The target is a DUF4166 domain-containing protein from Cystobacterineae, and the sequence here may cover just one domain. Its binding site spans loops, strands and helices, with a mix of charged, polar and hydrophobic side chains.

Target sequence: MSFSEELGRIIGGIWGPAVRVGATLRHARLLHPEGITYRAEVKIITPRESLQPVASRLAGPALVRLSTALWRGQREWPDVLGLAVRLRSEEAVTEEPSPGDQDLLFATVRSPWTLGLAPFSTDTHDFLENDYYAVSPFLVNGLGRAKLRAVASHVDAPGHSRVERLEAARRSGQARFTFEVRPLRGEAAGRWYPLVELRLLEQVELPPATLRFWPYRNGRGITPVGFVHSLRLSPYRQSQEARSLH

The starting design, a 65-residue minibinder with two helices: MTDKEVREVVRGFEDGNTLAMDANIEAHGEGSISKKTIERFYAALLQELANFYKALLDYFAAAAQ

Predicted structure:
Amino acid sequence: MSFSEELGRIIGGIWGPAVRVGATLRHARLLHPEGITYRAEVKIITPRESLQPVASRLAGPALVRLSTALWRGQREWPDVLGLAVRLRSEEAVTEEPSPGDQDLLFATVRSPWTLGLAPFSTDTHDFLENDYYAVSPFLVNGLGRAKLRAVASHVDAPGHSRVERLEAARRSGQARFTFEVRPLRGEAAGRWYPLVELRLLEQVELPPATLRFWPYRNGRGITPVGFVHSLRLSPYRQSQEARSLH
Amino acid sequence: MTDKEVREVVRGFEDGNTLAMDANIEAHGEGSISKKTIERFYAALLQELANFYKALLDYFAAAAQ
Repeated sequence: MSFSEELGRIIGGIWGPAVRVGATLRHARLLHPEGITYRAEVKIITPRESLQPVASRLAGPALVRLSTALWRGQREWPDVLGLAVRLRSEEAVTEEPSPGDQDLLFATVRSPWTLGLAPFSTDTHDFLENDYYAVSPFLVNGLGRAKLRAVASHVDAPGHSRVERLEAARRSGQARFTFEVRPLRGEAAGRWYPLVELRLLEQVELPPATLRFWPYRNGRGITPVGFVHSLRLSPYRQSQEARSLH
Repeated sequence: MTDKEVREVVRGFEDGNTLAMDANIEAHGEGSISKKTIERFYAALLQELANFYKALLDYFAAAAQ
């Protein structure tokens, strides 16, 4: 048994009670999936020649879903917000994935170590006043180990709800997310570098249950890695135990 | 403090903690991290979970008024 596997088991044991609560909340969300789905376009913005190959693989049409984690029905109570993206090679709006597609799942959770603080750092009244992080490290073809985030435009759009504010920003072309990469090794490590800008276009009506994002859908060269995935395996076992208690 | 000011303070702590943990993992590797070091990092995370739970309860108590 490798140290990484033993570490995953130890962490899973420490996280057990918290993971059961989190798994119960995730189970409830799966029973009542919700979110708003948009067509989007992605354009290269990096000024760095060394990042152009990475950015060029991300450009093109996309599907985006913005969602909540804890509460149903557009409630704006303390919560975590999610941003799920499928980078597409085609303009067609469909839930059917293709081999060249890339899924990226972001949330207003900076890391596993700060999960408990996330509801206090999330602005549930405005999707665009948040930054969204893909919590795990990735292997990014042409760059190596890195983390990813999506920085929203931080526009103070008018409206009485986050849905109204998002729609106002979308209509004015201001519903945008800058995807950034932070290399974990080498001289460039520790800083965030812009790659591409995603702009929300029209909302689309796809049934939530049929559009499922998968973090290992890596057709554009971005693959999840690291021991965080060992923790996810342990939560599956804890989730089964929690469900058996109900 | 306003809700926005609270969020900005918490975001600063989250960013700093995340950078420090990432740097430690990259410098020492996942397989070279000592059990004691792991326990220290996860003790802080457990405290944050307790703080999250208390804050959620406080939020709902305030909302019920």

All structures and outcomes below are computed predictions, plausible but not checked by experiment. Each variant is compared with the parent sequence, meaning the best design up to that point.

## Position 51

What does aspartate do in place of Asn51, a residue in the binder's second helix with no lasting target contact? Predicted affinity stays about level, and the parent sequence is retained. The binder's pose shifts, but the aspartate finds no partner either.

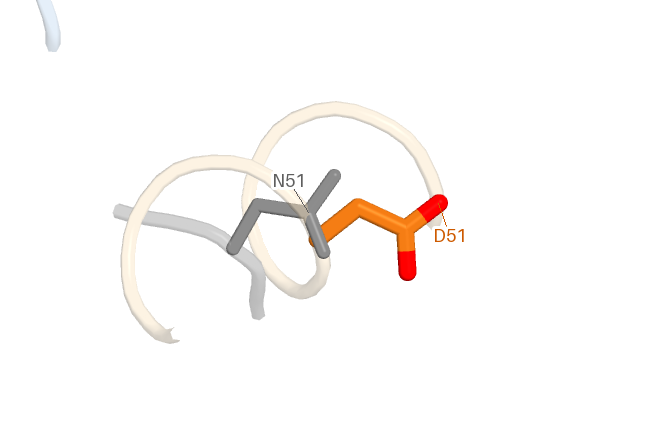
Aspartate (orange) in place of Asn51 (gray), with the old binder overlaid on the new pose and no target residue (blue in other close-ups) near enough to draw. Dashes in these pictures mark polar contacts in a single prediction; the discussion ignores those that don't recur across predictions.

## Positions 14 and 31

Binder Glu14 forms a salt bridge with target Arg110, hydrogen bonds to Ser121 and the Ala118 backbone, and rests against Thr114 and Leu117. What happens with isoleucine in its place, plus leucine in place of Gly31, a loop residue with no regular partner?

The variant ranks lower, and the model cannot place it reliably. Isoleucine cannot supply glutamate's polar bonds, a likely cause, though losing a flexible loop glycine may also matter.

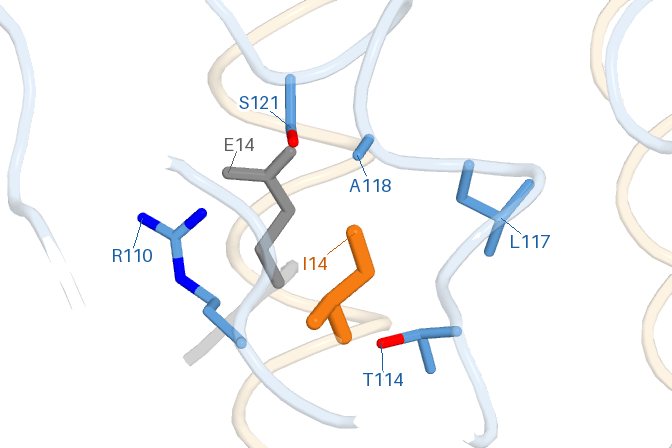
Isoleucine in place of Glu14, with target Arg110, Thr114, Leu117 and Ser121.

## Position 55

Binder Ala55 has no consistent target contact. Does leucine in its place make a difference? The ranking hardly moves, so alanine stays. In a shifted pose the leucine reaches target Arg26, apparently to little benefit.

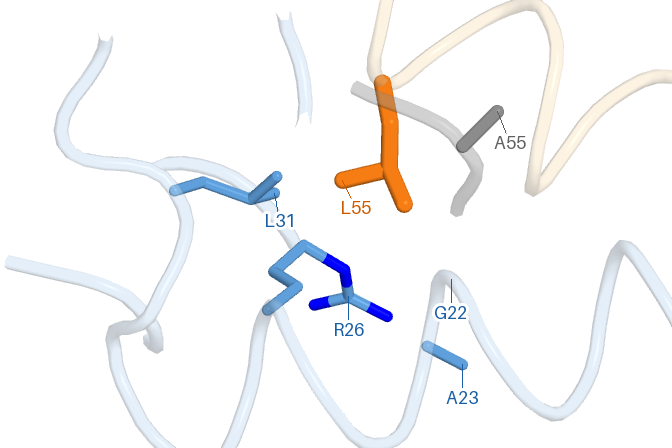
Leucine in place of Ala55 near target Arg26 and Leu31, with the old binder overlaid on the new pose.

## Position 11

Binder Arg11 lies against the like-charged target Arg110 while hydrogen bonding to Asn130 and the backbones of Ser121 and Glu129. How does asparagine fare in its place?

It is predicted to impair binding, and no dependable pose emerges. Asparagine is probably too short to make those bonds, which seem to outweigh any repulsion.

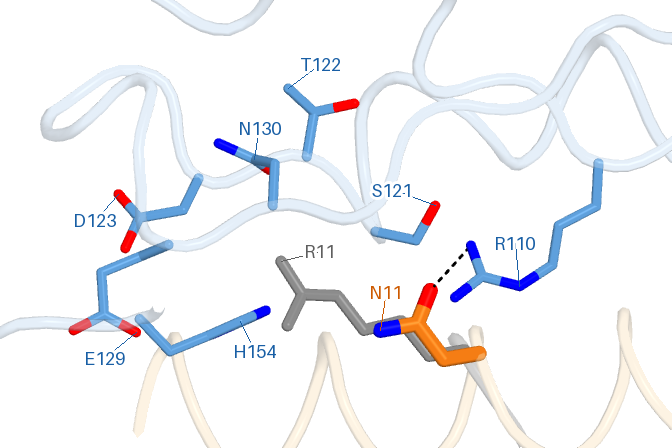
Asparagine in place of Arg11, with target Arg110, Ser121, Glu129 and Asn130.

## Positions 46 and 59

Binder Leu46 has no stable contact here, while Tyr59 leans on target Pro78. What about arginine in place of Leu46 and phenylalanine in place of Tyr59?

Expected affinity is essentially unchanged, and neither is kept. Neither new residue engages the target. As the pose shifts, binder Phe41 meets target Trp113 and binder Glu14 loses its bond to target Ala118, changes that may offset each other.

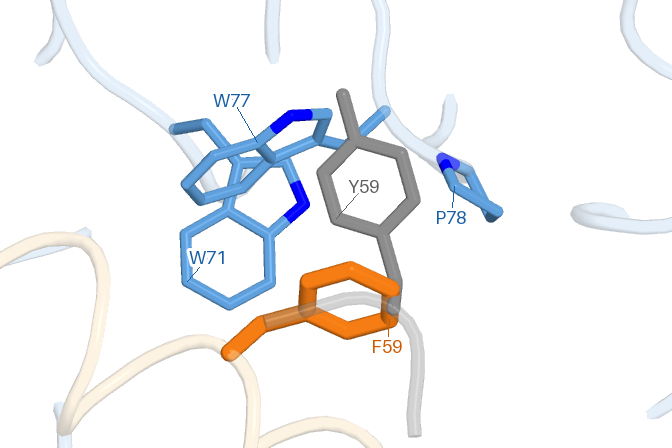
Phenylalanine in place of Tyr59 near target Trp71, Trp77 and Pro78, with the old binder overlaid on the new pose.

## Position 29

Gly29, late in the binder's first helix, makes no persistent contact. What does leucine do in its place? Predicted affinity rises sharply, and this variant becomes the parent sequence.

The leucine only grazes target Arg145 and Arg185, but the pose shifts. Binder Glu30 gains a salt bridge to target Arg185, and binder Leu49 meets target Trp113, while binder Glu14, Asn17 and Thr18 each give up an interaction. Leucine favors a helix far more than glycine does, so it may work by steadying this stretch.

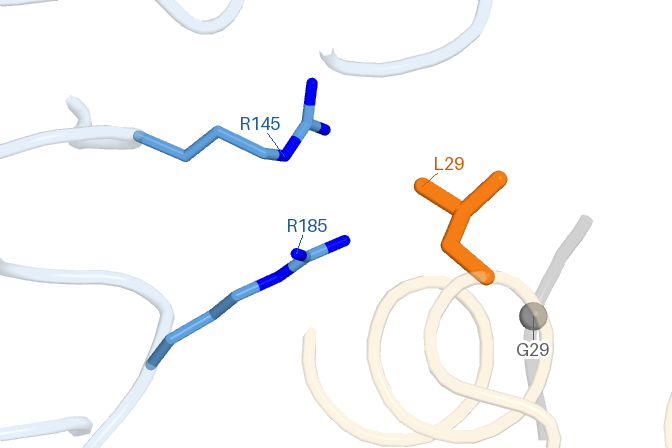
Leucine in place of Gly29, with target Arg145 and Arg185.

## Positions 28 and 29

What follows from aspartate in place of that lightly touching Leu29, together with methionine in place of His28, which has no settled contact? The pair ranks far lower.

Yet the aspartate forms a salt bridge with target Arg145 and hydrogen bonds to Ser4, and the methionine meets target Phe3. These contacts do not explain the drop. Aspartate, like glycine, is a poor helix former, which could contribute, but its effect is not isolated.

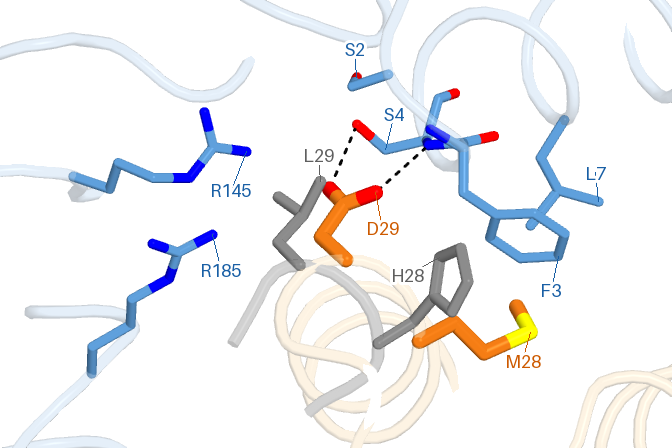
Aspartate in place of Leu29 and methionine in place of His28, with target Phe3, Ser4, Arg145 and Arg185.

## Position 14

Binder Glu14 still pairs with target Arg110 and hydrogen bonds to Ser121. What if lysine takes its place? This substitution is expected to reduce affinity greatly, and the pose becomes uncertain. Reversing the charge likely turns attraction to Arg110 into repulsion.

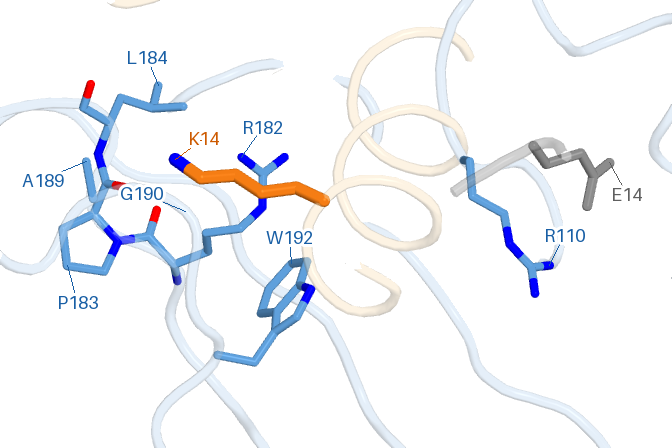
Lysine in place of Glu14, overlaid on the earlier pose, with target Arg110, Arg182 and Leu184.

## Positions 18 and 26

Binder Thr18 touches target Ser111, while binder Glu26 bridges target Arg145 and Arg185 and lies against Leu184. How do lysine in place of Thr18 and glutamine in place of Glu26 fare?

Predicted affinity falls steeply, with no trustworthy pose. Both substitutions make the binder more positive beside a basic surface, so either could be responsible.

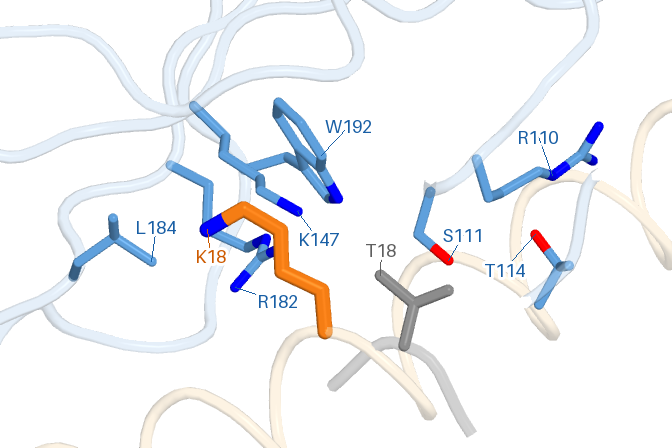
Lysine in place of Thr18, overlaid on the earlier pose, with target Arg110, Ser111, Lys147 and Arg182.

## Positions 10 and 14

Binder Val10 sits against target Phe120 and Ser121, a helical turn from Glu14 and its salt bridge. What comes of phenylalanine in place of Val10 and tyrosine in place of Glu14?

The combination is predicted to impair binding severely, and its placement is unresolved. As with isoleucine and lysine, position 14 loses its negative charge, a plausible common cause. The rings may also crowd the interface.

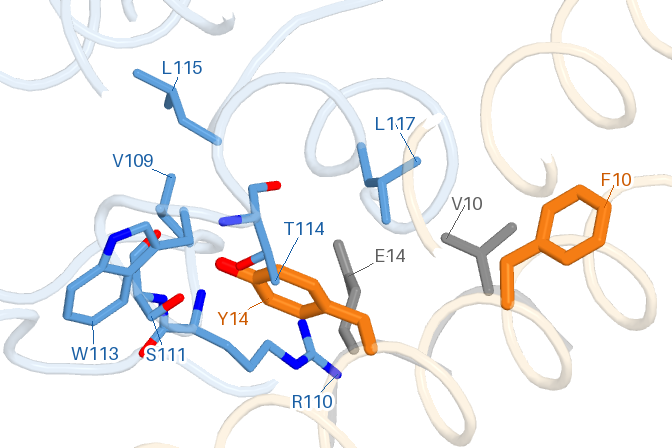
Tyrosine in place of Glu14 and phenylalanine in place of Val10, overlaid on the earlier pose, with target Arg110, Thr114 and Leu117.

## Position 35

Does arginine in place of Lys35, which has no firm target contact, change anything? The variant ranks about level, and lysine stays. Arginine keeps the charge and likewise goes unpartnered.

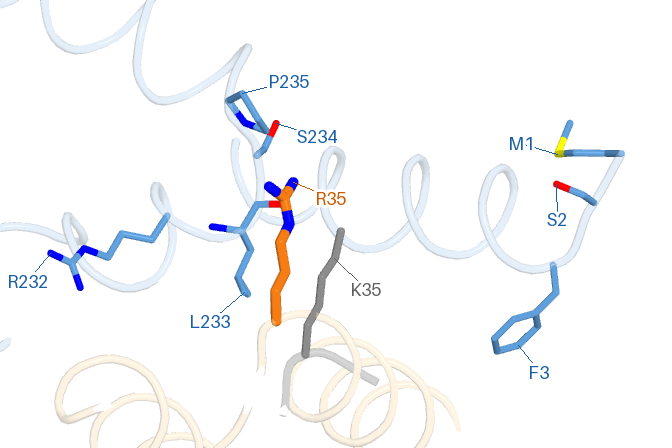
Arginine in place of Lys35, with target Phe3, Arg232 and Leu233.

## Positions 53 and 60

On the binder's second helix, Tyr53 rests on target Leu117 and Phe60 on target Phe120. What is the effect of threonine in place of Tyr53 and leucine in place of Phe60?

Together they are expected to enhance affinity, and both enter the parent sequence. The smaller side chains keep the same partners. They may fit more comfortably, but the contacts do not reveal why the pair helps or which matters more.

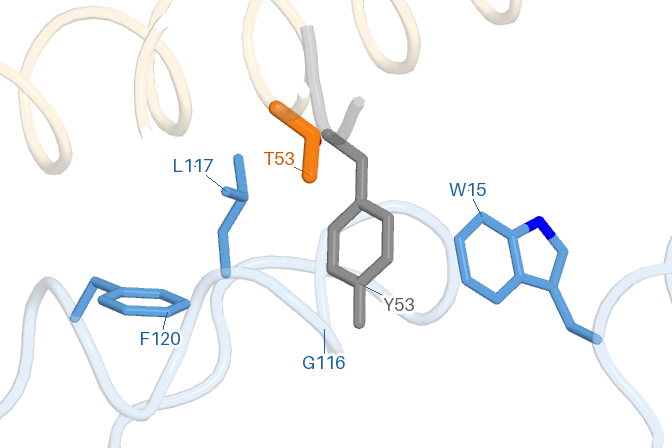
Threonine in place of Tyr53, with target Trp15, Leu117 and Phe120.

## Positions 22 and 30

Binder Asp22 forms salt bridges with target Lys147 and Arg182, as binder Glu30 does with target Arg185. What about phenylalanine in place of Asp22 and glutamine in place of Glu30?

This variant ranks much lower and cannot be positioned with confidence. Neither replacement can form a salt bridge, which probably weakens the hold on this basic patch.

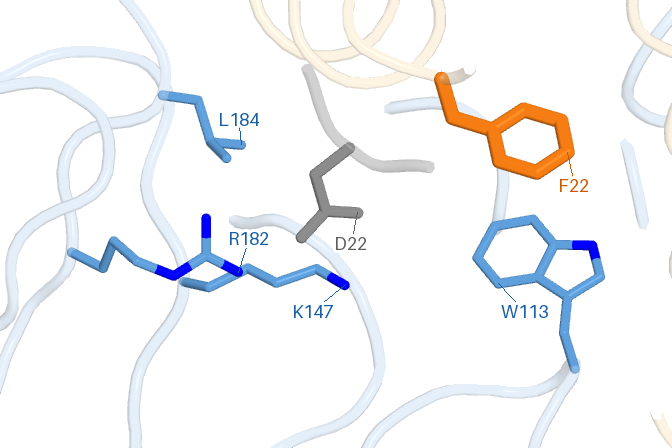
Phenylalanine in place of Asp22, overlaid on the earlier pose, with target Trp113, Lys147, Arg182 and Leu184.

## Position 22

How does arginine alone fare in place of Asp22, the partner of target Lys147 and Arg182? Predicted affinity falls a long way. Both salt bridges vanish, the arginine sits near the positive Arg182, and binder Glu14 loses its bridge to target Arg110. Charge mismatch here seems to disturb contacts further along the helix.

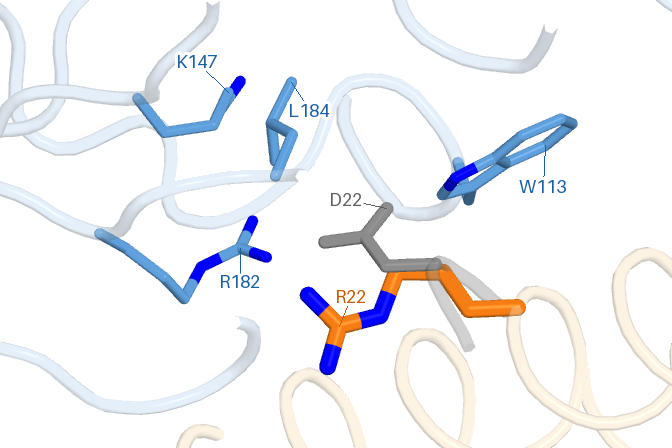
Arginine in place of Asp22, with target Trp113, Lys147, Arg182 and Leu184.

## Positions 28 and 38

In the current parent sequence, His28 and Ile38 both touch target Phe3. What happens with tyrosine in place of His28 and phenylalanine in place of Ile38?

The pair is predicted to improve binding and is carried forward. Neither ring keeps a regular target contact, but binder Tyr42 gains a hydrogen bond to target Trp113. The benefit may be indirect, perhaps through packing between the binder's helices, and cannot be assigned to either substitution.

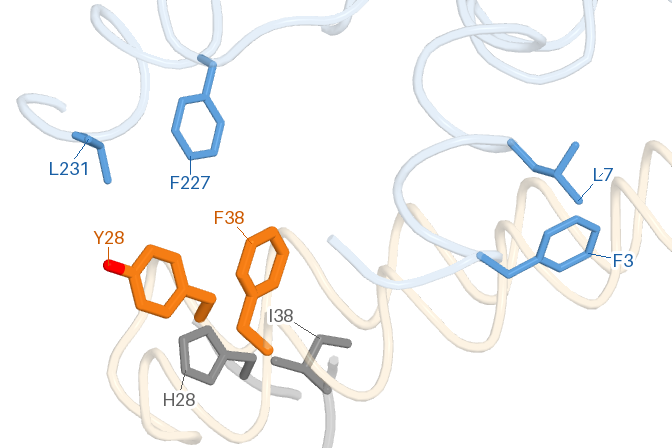
Tyrosine in place of His28 and phenylalanine in place of Ile38, with target Phe3, Leu7, Phe227 and Leu231.

## What the predictions favor

The best design overall carries Tyr28, Leu29, Phe38, Thr53 and Leu60. It ranks far higher than the start, and its interface is modelled with confidence.

Its sequence: MTDKEVREVVRGFEDGNTLAMDANIEAYLEGSISKKTFERFYAALLQELANFTKALLDYLAAAAQ

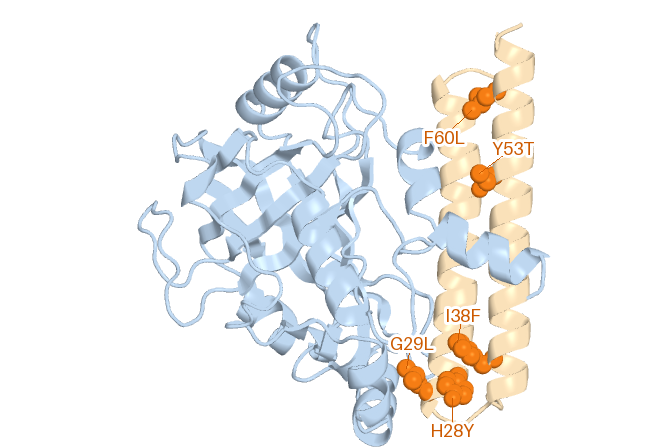
The final complex, with the target pale blue, the binder pale orange and side chains that differ from the start as orange spheres.

The predictions favor acidic side chains along the binder's first helix, facing the target's basic residues: Glu14 and Asp15 at Arg110, Asp22 at Lys147 and Arg182, and Glu26 at Arg145 and Arg185. They also favor a long hydrogen bond donor at position 11 and helix-forming leucine at 29, which finally rests against target Ser230 and Leu231.

Target Trp113, Leu117 and Phe120 take mostly hydrophobic partners, including binder Val10, Phe13, Met21, Ile25, Tyr42, Leu49 and Leu60. Bigger need not be better there, since threonine and leucine at 53 and 60 together outrank the aromatic pair.

The clearest things to avoid are positive charge at binder position 14 or 22 and shortening Arg11 to asparagine. Every variant that removes a salt-bridging acid ranks lower, so the predictions favor keeping those pairings intact.